# Editing a nanobody against a Mesorhizobium gene transfer agent family protein

The target is a gene transfer agent family protein from an unclassified Mesorhizobium: MSASDKFTVAAHFGDGDKDFCLKSKTGDSLDLLRELERKFDAGIFVLFRQIYSGTYRLDVIREVIRTGLIGGGATTQEAAALIKTYFDHEPLTEHAALALEVLGAILFGKGEAVPAEFAA

The starting nanobody, numbered sequentially like the target: DVQLVESGGGLVQAGGSLRVSCAASGRTRSTKGMGWFRQAPGKEREFVAAILRRSGTTYYADSVKGRFTISRDSAKNTVYLQMNSLKPEDTAVYYCAASRSLPILNLFEPEDYDYWGQGTQVTVSS

Every structure and binding outcome here is computed, and none has been measured.

## Step 1: Thr57→Glu

With Thr57→Glu, the binder is expected to bind less tightly. In CDR2, Thr57 hydrogen-bonds to the target's Glu101 and rests against its Lys110. The variant can't be placed reliably, but a carboxylate beside Glu101 would plausibly turn a hydrogen bond into repulsion. The starting design remains the incumbent.

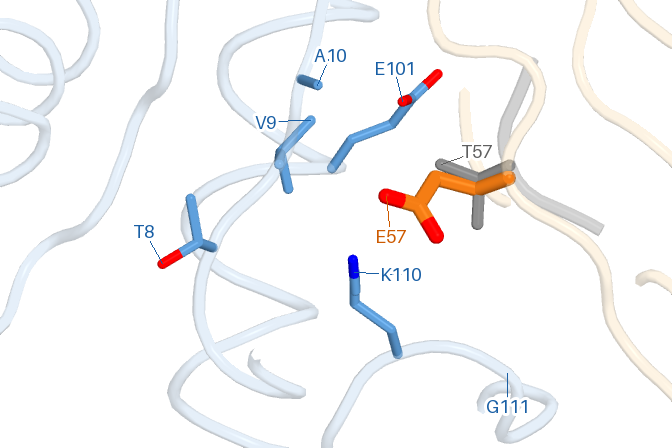
Thr57→Glu, with the old side chain in gray, the new one in orange and target residues, including Glu101 and Lys110, in blue. Throughout, dashed lines are the polar contacts of just the one model drawn; only those that persist from model to model count as bonds in the text.

## Step 2: Arg54→Gly

Put simply, Arg54→Gly is predicted to loosen the binder's grip. This CDR2 arginine forms a salt bridge with target Glu94, hydrogen-bonds to the backbone of target His12 and lies against target Leu98. The new pose is uncertain, though having no side chain probably leaves that patch uncovered. The edit is dropped.

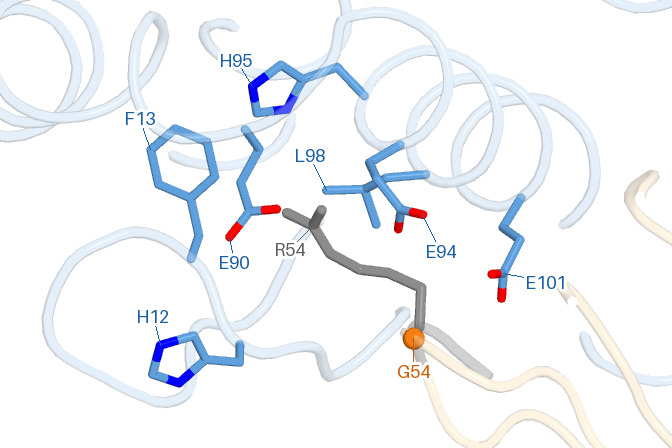
Arg54→Gly laid onto the incumbent's pose, near target His12, Glu94 and Leu98.

## Step 3: Arg54→Tyr

Checked in silico, Arg54→Tyr looks like a downgrade. Tyrosine is large, so bulk alone doesn't seem to replace arginine. With no dependable pose, I can only suggest that a rigid ring fits poorly between the target's His12, Glu94 and Leu98. The incumbent stands.

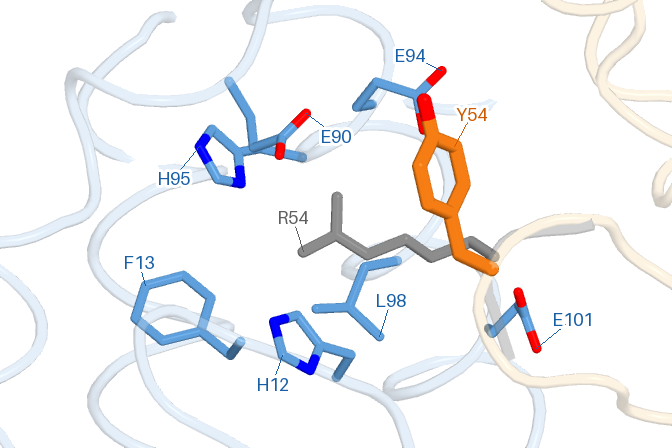
Arg54→Tyr superimposed on the incumbent's pose, with target His12, Glu94 and Leu98.

## Step 4: Arg53→Ser

The interface with Arg53→Ser is likely worse than the incumbent's. Arg53, also in CDR2, makes its own salt bridge to target Glu94. The variant's placement is unclear, but serine is short and neutral, so losing that charge pair is the natural explanation. Arg53 stays.

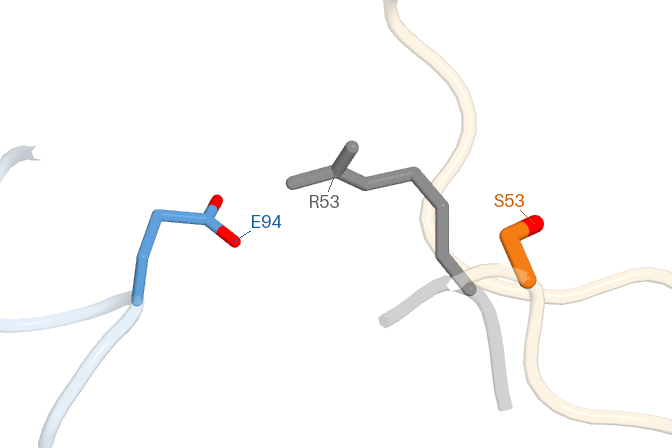
Arg53→Ser beside target Glu94.

## Step 5: Tyr59→Phe

What Tyr59→Phe produces is roughly unaltered predicted binding. Tyr59 in CDR2 lies against the target's loop at Gly111 and Glu112. Phenylalanine keeps the ring and loses the hydroxyl, although there is no trustworthy pose to show whether the contact survives. The incumbent keeps tyrosine.

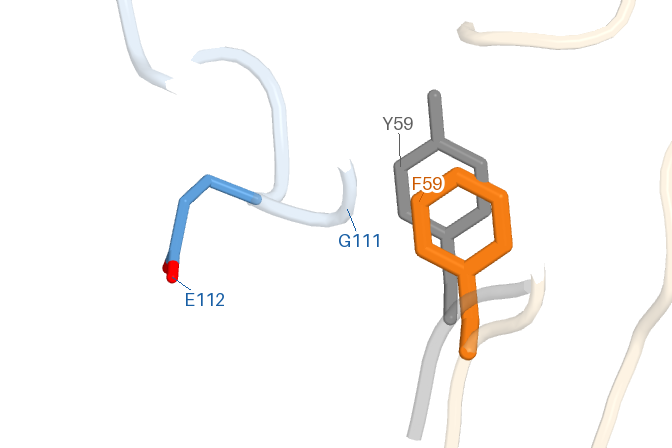
Tyr59→Phe with target Gly111 and Glu112.

## Step 6: Ser55→Ile

With Ser55→Ile, expect weaker binding. The small CDR2 serine hydrogen-bonds to target Glu101. Isoleucine can't do that and may crowd the carboxylate with hydrocarbon, which remains an inference because the modelled pose is unreliable. Ser55 is retained.

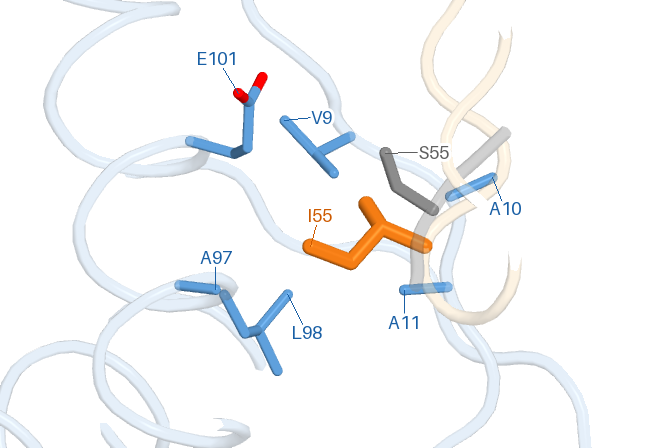
Ser55→Ile near target Ala10, Leu98 and Glu101.

## Step 7: Lys32→Tyr

In short, Lys32→Tyr is predicted to make the binder stick more tightly. Lys32 in CDR1 forms a salt bridge with target Glu94. Tyrosine instead hydrogen-bonds to Thr93 and sits against Ala97 on the same target helix, while binder Arg29 gains a salt bridge to target Glu90.

An exposed salt bridge competes with water, so a ring that covers helix surface and adds a hydrogen bond may be a good trade. This variant becomes the incumbent.

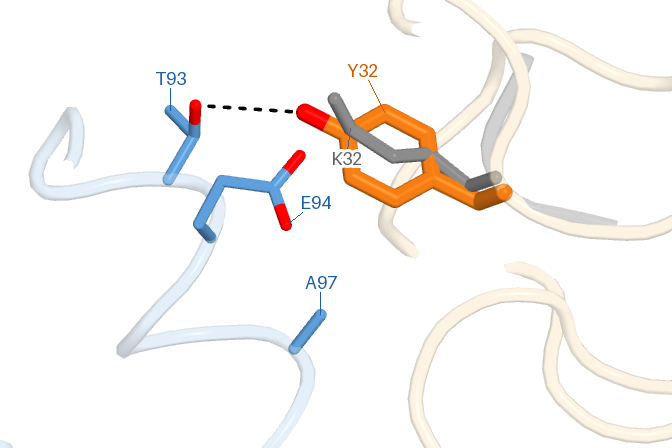
Lys32→Tyr alongside target Thr93, Glu94 and Ala97.

## Step 8: Arg54→Ile

In silico, Arg54→Ile looks like a major upgrade. The binder gives up arginine's salt bridge to target Glu94 and its hydrogen bonds to the target backbone at His12 and Glu94. Only the contact with target Leu98 remains.

My reading is that this spot suits a compact, branched hydrophobe, which neither glycine nor tyrosine supplies, and isoleucine also avoids the cost of partly burying a charge. Those earlier edits were made before Tyr32 arrived, so the comparison is imperfect. Ile54 is carried forward with Tyr32.

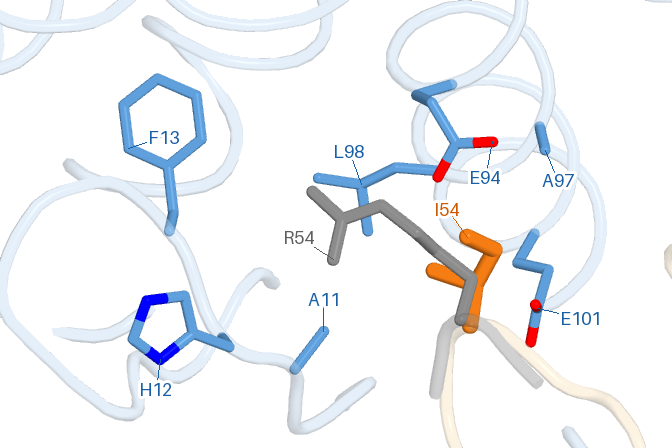
Arg54→Ile among target His12, Glu94, Ala97 and Leu98.

## Step 9: Leu105→Thr

Leu105→Thr likely gives a poorer interface than the incumbent has. Leu105 in CDR3 nestles against the target's Phe48, Tyr52 and Val114, whereas threonine only grazes Tyr52, Val114 and Ala119. Binder Tyr32 also loses its hydrogen bond to target Thr93. A shorter, more polar side chain probably underfills this hydrophobic patch, and the edit is discarded.

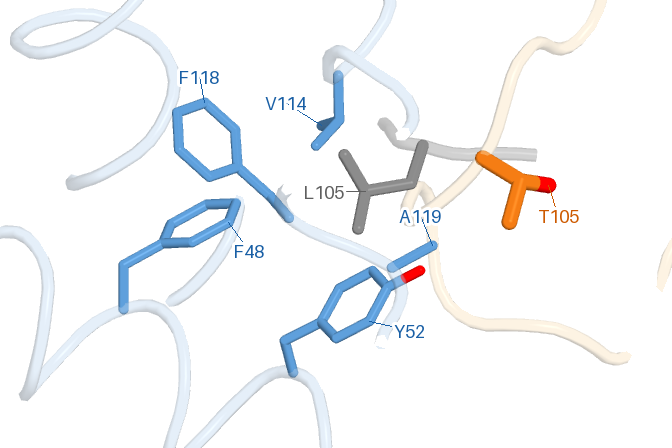
Leu105→Thr with target Phe48, Tyr52, Val114 and Ala119.

## Step 10: Gly33→Ser

What Gly33→Ser yields is tighter modelled binding. Neither residue at this CDR1 position makes lasting contact with the target, so the contacts don't explain the gain. Replacing a flexible glycine might steady the loop next to binder Tyr32, but that is a guess. Ser33 joins the incumbent.

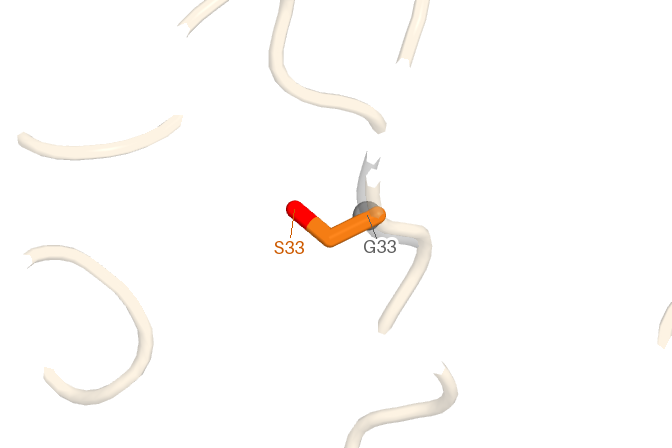
Gly33→Ser, with no target residue close enough to draw.

## Step 11: Leu102→Asp

With Leu102→Asp, the binder is expected to bind far less tightly. Leu102 in CDR3 touches the target's Ile51 and Ala97. Aspartate sits against target Leu100 and Glu101 instead, bringing two negative charges together.

Binder Ile54 and Ser55 gain backbone hydrogen bonds with target Glu101, but Arg29 loses its salt bridges to target Glu90 and Glu94, and Tyr32 its bond to target Thr93. A charge on this nonpolar spot appears to shift the wider interface. Leu102 stays.

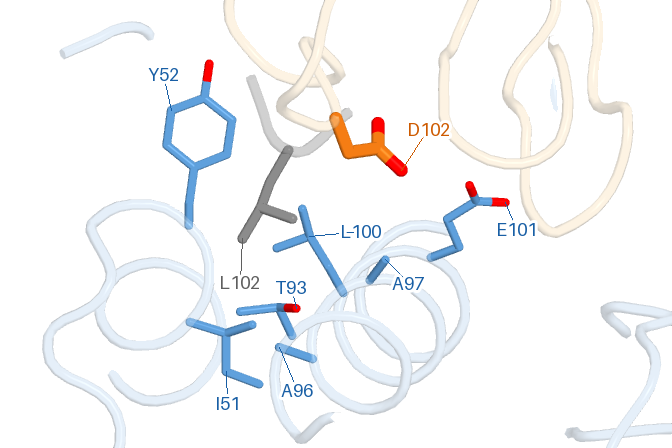
Leu102→Asp near target Ile51, Ala97, Leu100 and Glu101.

## Step 12: Arg53→Tyr

Put simply, Arg53→Tyr makes the predicted grip much weaker. The salt bridge to target Glu94 disappears, tyrosine finds no consistent partner, and binder Leu105 loses touch with target Ala119. Small and large neutral replacements have both done worse, which suggests that the positive charge matters here. The incumbent is unchanged.

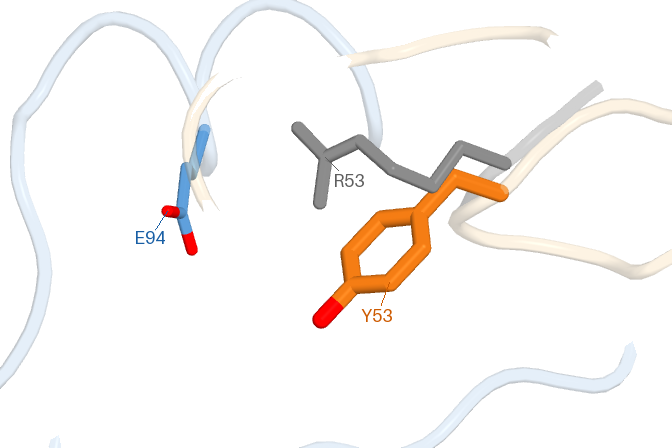
Arg53→Tyr next to target Glu94.

## Step 13: Leu105→Arg

Checked computationally, Leu105→Arg looks like a severe downgrade. In this incumbent, leucine contacts the target's Phe48, Tyr52, Val114, Phe118 and Ala119. Arginine reaches only Tyr52, Ala116 and Ala119, leaving both phenylalanines. Binder Ile104 also comes off target Phe48, and Tyr32 loses its bond to target Thr93. A long, charged side chain seems ill suited to this greasy cluster, so leucine is kept.

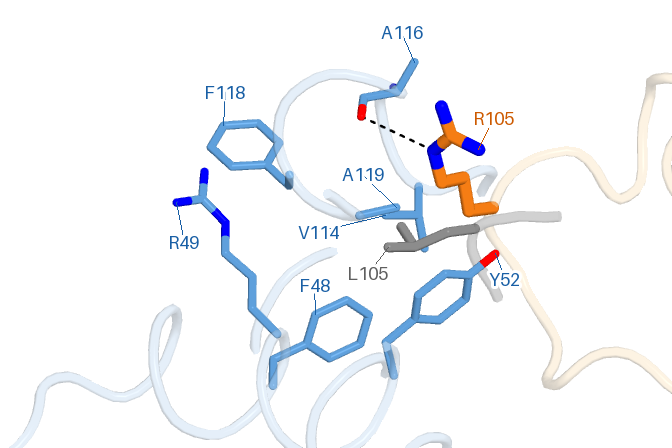
Leu105→Arg amid target Phe48, Tyr52, Val114, Ala116 and Phe118.

## Step 14: Tyr59→Phe

On the current incumbent, the interface with Tyr59→Phe is likely far worse. Tyrosine still lies against target Gly111 and Glu112, and the variant again has no reliable pose, so the contacts don't say why the hydroxyl would matter now. The same edit was neutral in step 5, a reminder that a result may not transfer between backgrounds. Tyr59 remains.

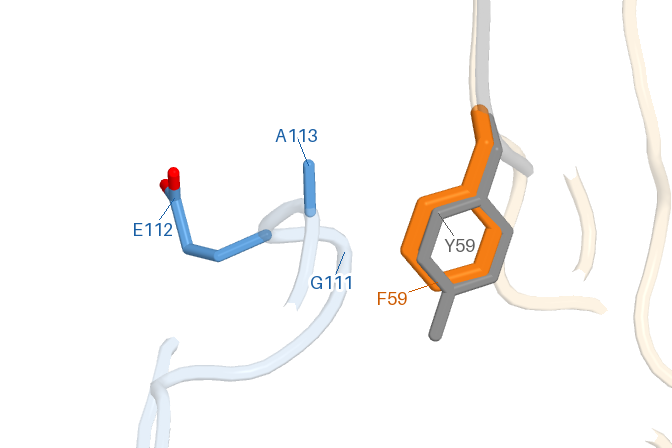
Tyr59→Phe laid onto the incumbent's pose, by target Gly111, Glu112 and Ala113.

## Step 15: Leu105→Ile

What Leu105→Ile produces is much weaker computed binding. Isoleucine keeps the target's Phe48, Tyr52, Val114 and Ala119 but misses Phe118, and binder Ile104 loses its contact with target Phe48. Size and hydrophobicity hardly change, so shape is the probable cause: isoleucine branches closer to the backbone than leucine does. The edit is not kept.

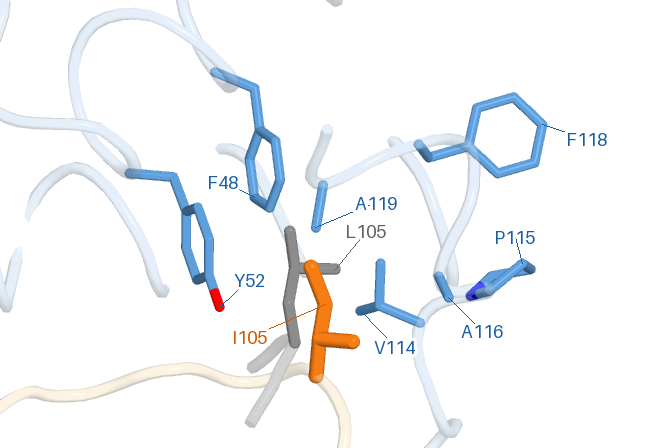
Leu105→Ile with target Phe48, Tyr52, Val114, Phe118 and Ala119.

## Step 16: Leu102→Arg

With Leu102→Arg, binding is expected to weaken sharply. Arginine leaves the target's Ile51 and Ala97 for its Tyr52. Binder Pro103 picks up target Leu100, but Arg29 loses its salt bridge to target Glu94 and Leu105 its contact with target Phe118. Both charges have fared badly here, consistent with a site that prefers a nonpolar side chain. The incumbent holds.

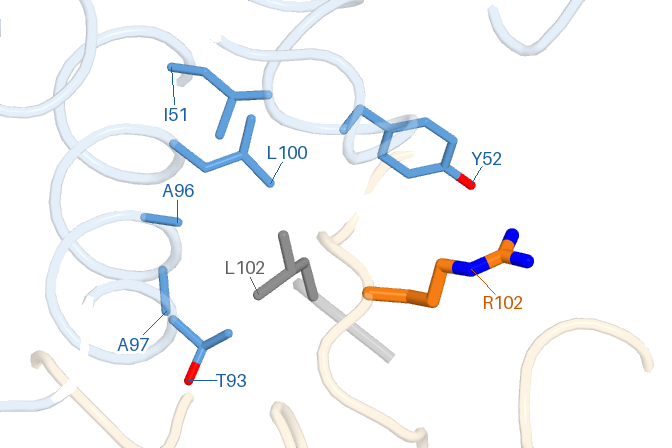
Leu102→Arg near target Ile51, Tyr52, Ala97 and Leu100.

## The resulting design: Lys32→Tyr/Gly33→Ser/Arg54→Ile

The best design overall is predicted to bind far better than the start, with a confidently modelled interface.

Its sequence: DVQLVESGGGLVQAGGSLRVSCAASGRTRSTYSMGWFRQAPGKEREFVAAILRISGTTYYADSVKGRFTISRDSAKNTVYLQMNSLKPEDTAVYYCAASRSLPILNLFEPEDYDYWGQGTQVTVSS

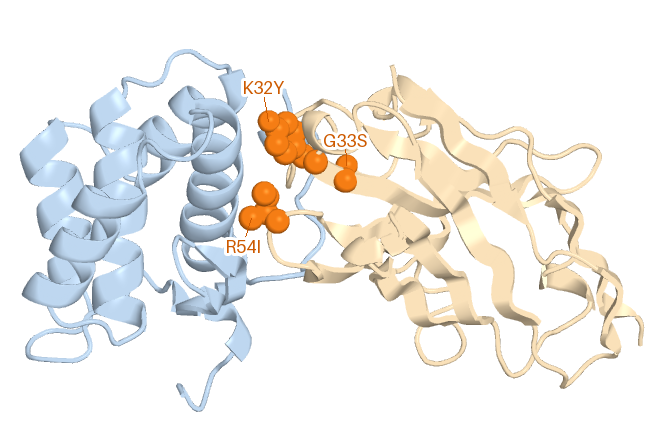
The final complex, with the target in pale blue, the binder in pale orange and the side chains from Lys32→Tyr/Gly33→Ser/Arg54→Ile as orange spheres.

## What this target wants from a binder

The predictions favor well-fitted aliphatic side chains on the target's nonpolar surface. Binder Ile54 covers target Ala97 and Leu98, Leu102 meets target Ile51 and Ala97, and Leu105 fills the target's cluster of Phe48, Tyr52, Val114 and Phe118.

Around these, they favor partners for the target's polar groups: binder Arg53 for Glu94, Arg29 for Glu90 and Glu94 (though Arg29 itself was never varied), a small hydroxyl at 55 for Glu101, and tyrosine at 32 for Thr93. Serine at binder position 33 and tyrosine at 59 are also preferred, for reasons the contacts leave open.

On the binder, they argue against an acid at 57, either charge at 102, a neutral replacement at 53, glycine or tyrosine at 54, and hydrophobic bulk at 55. At 105 they favor leucine specifically, over polar and charged side chains and even over isoleucine.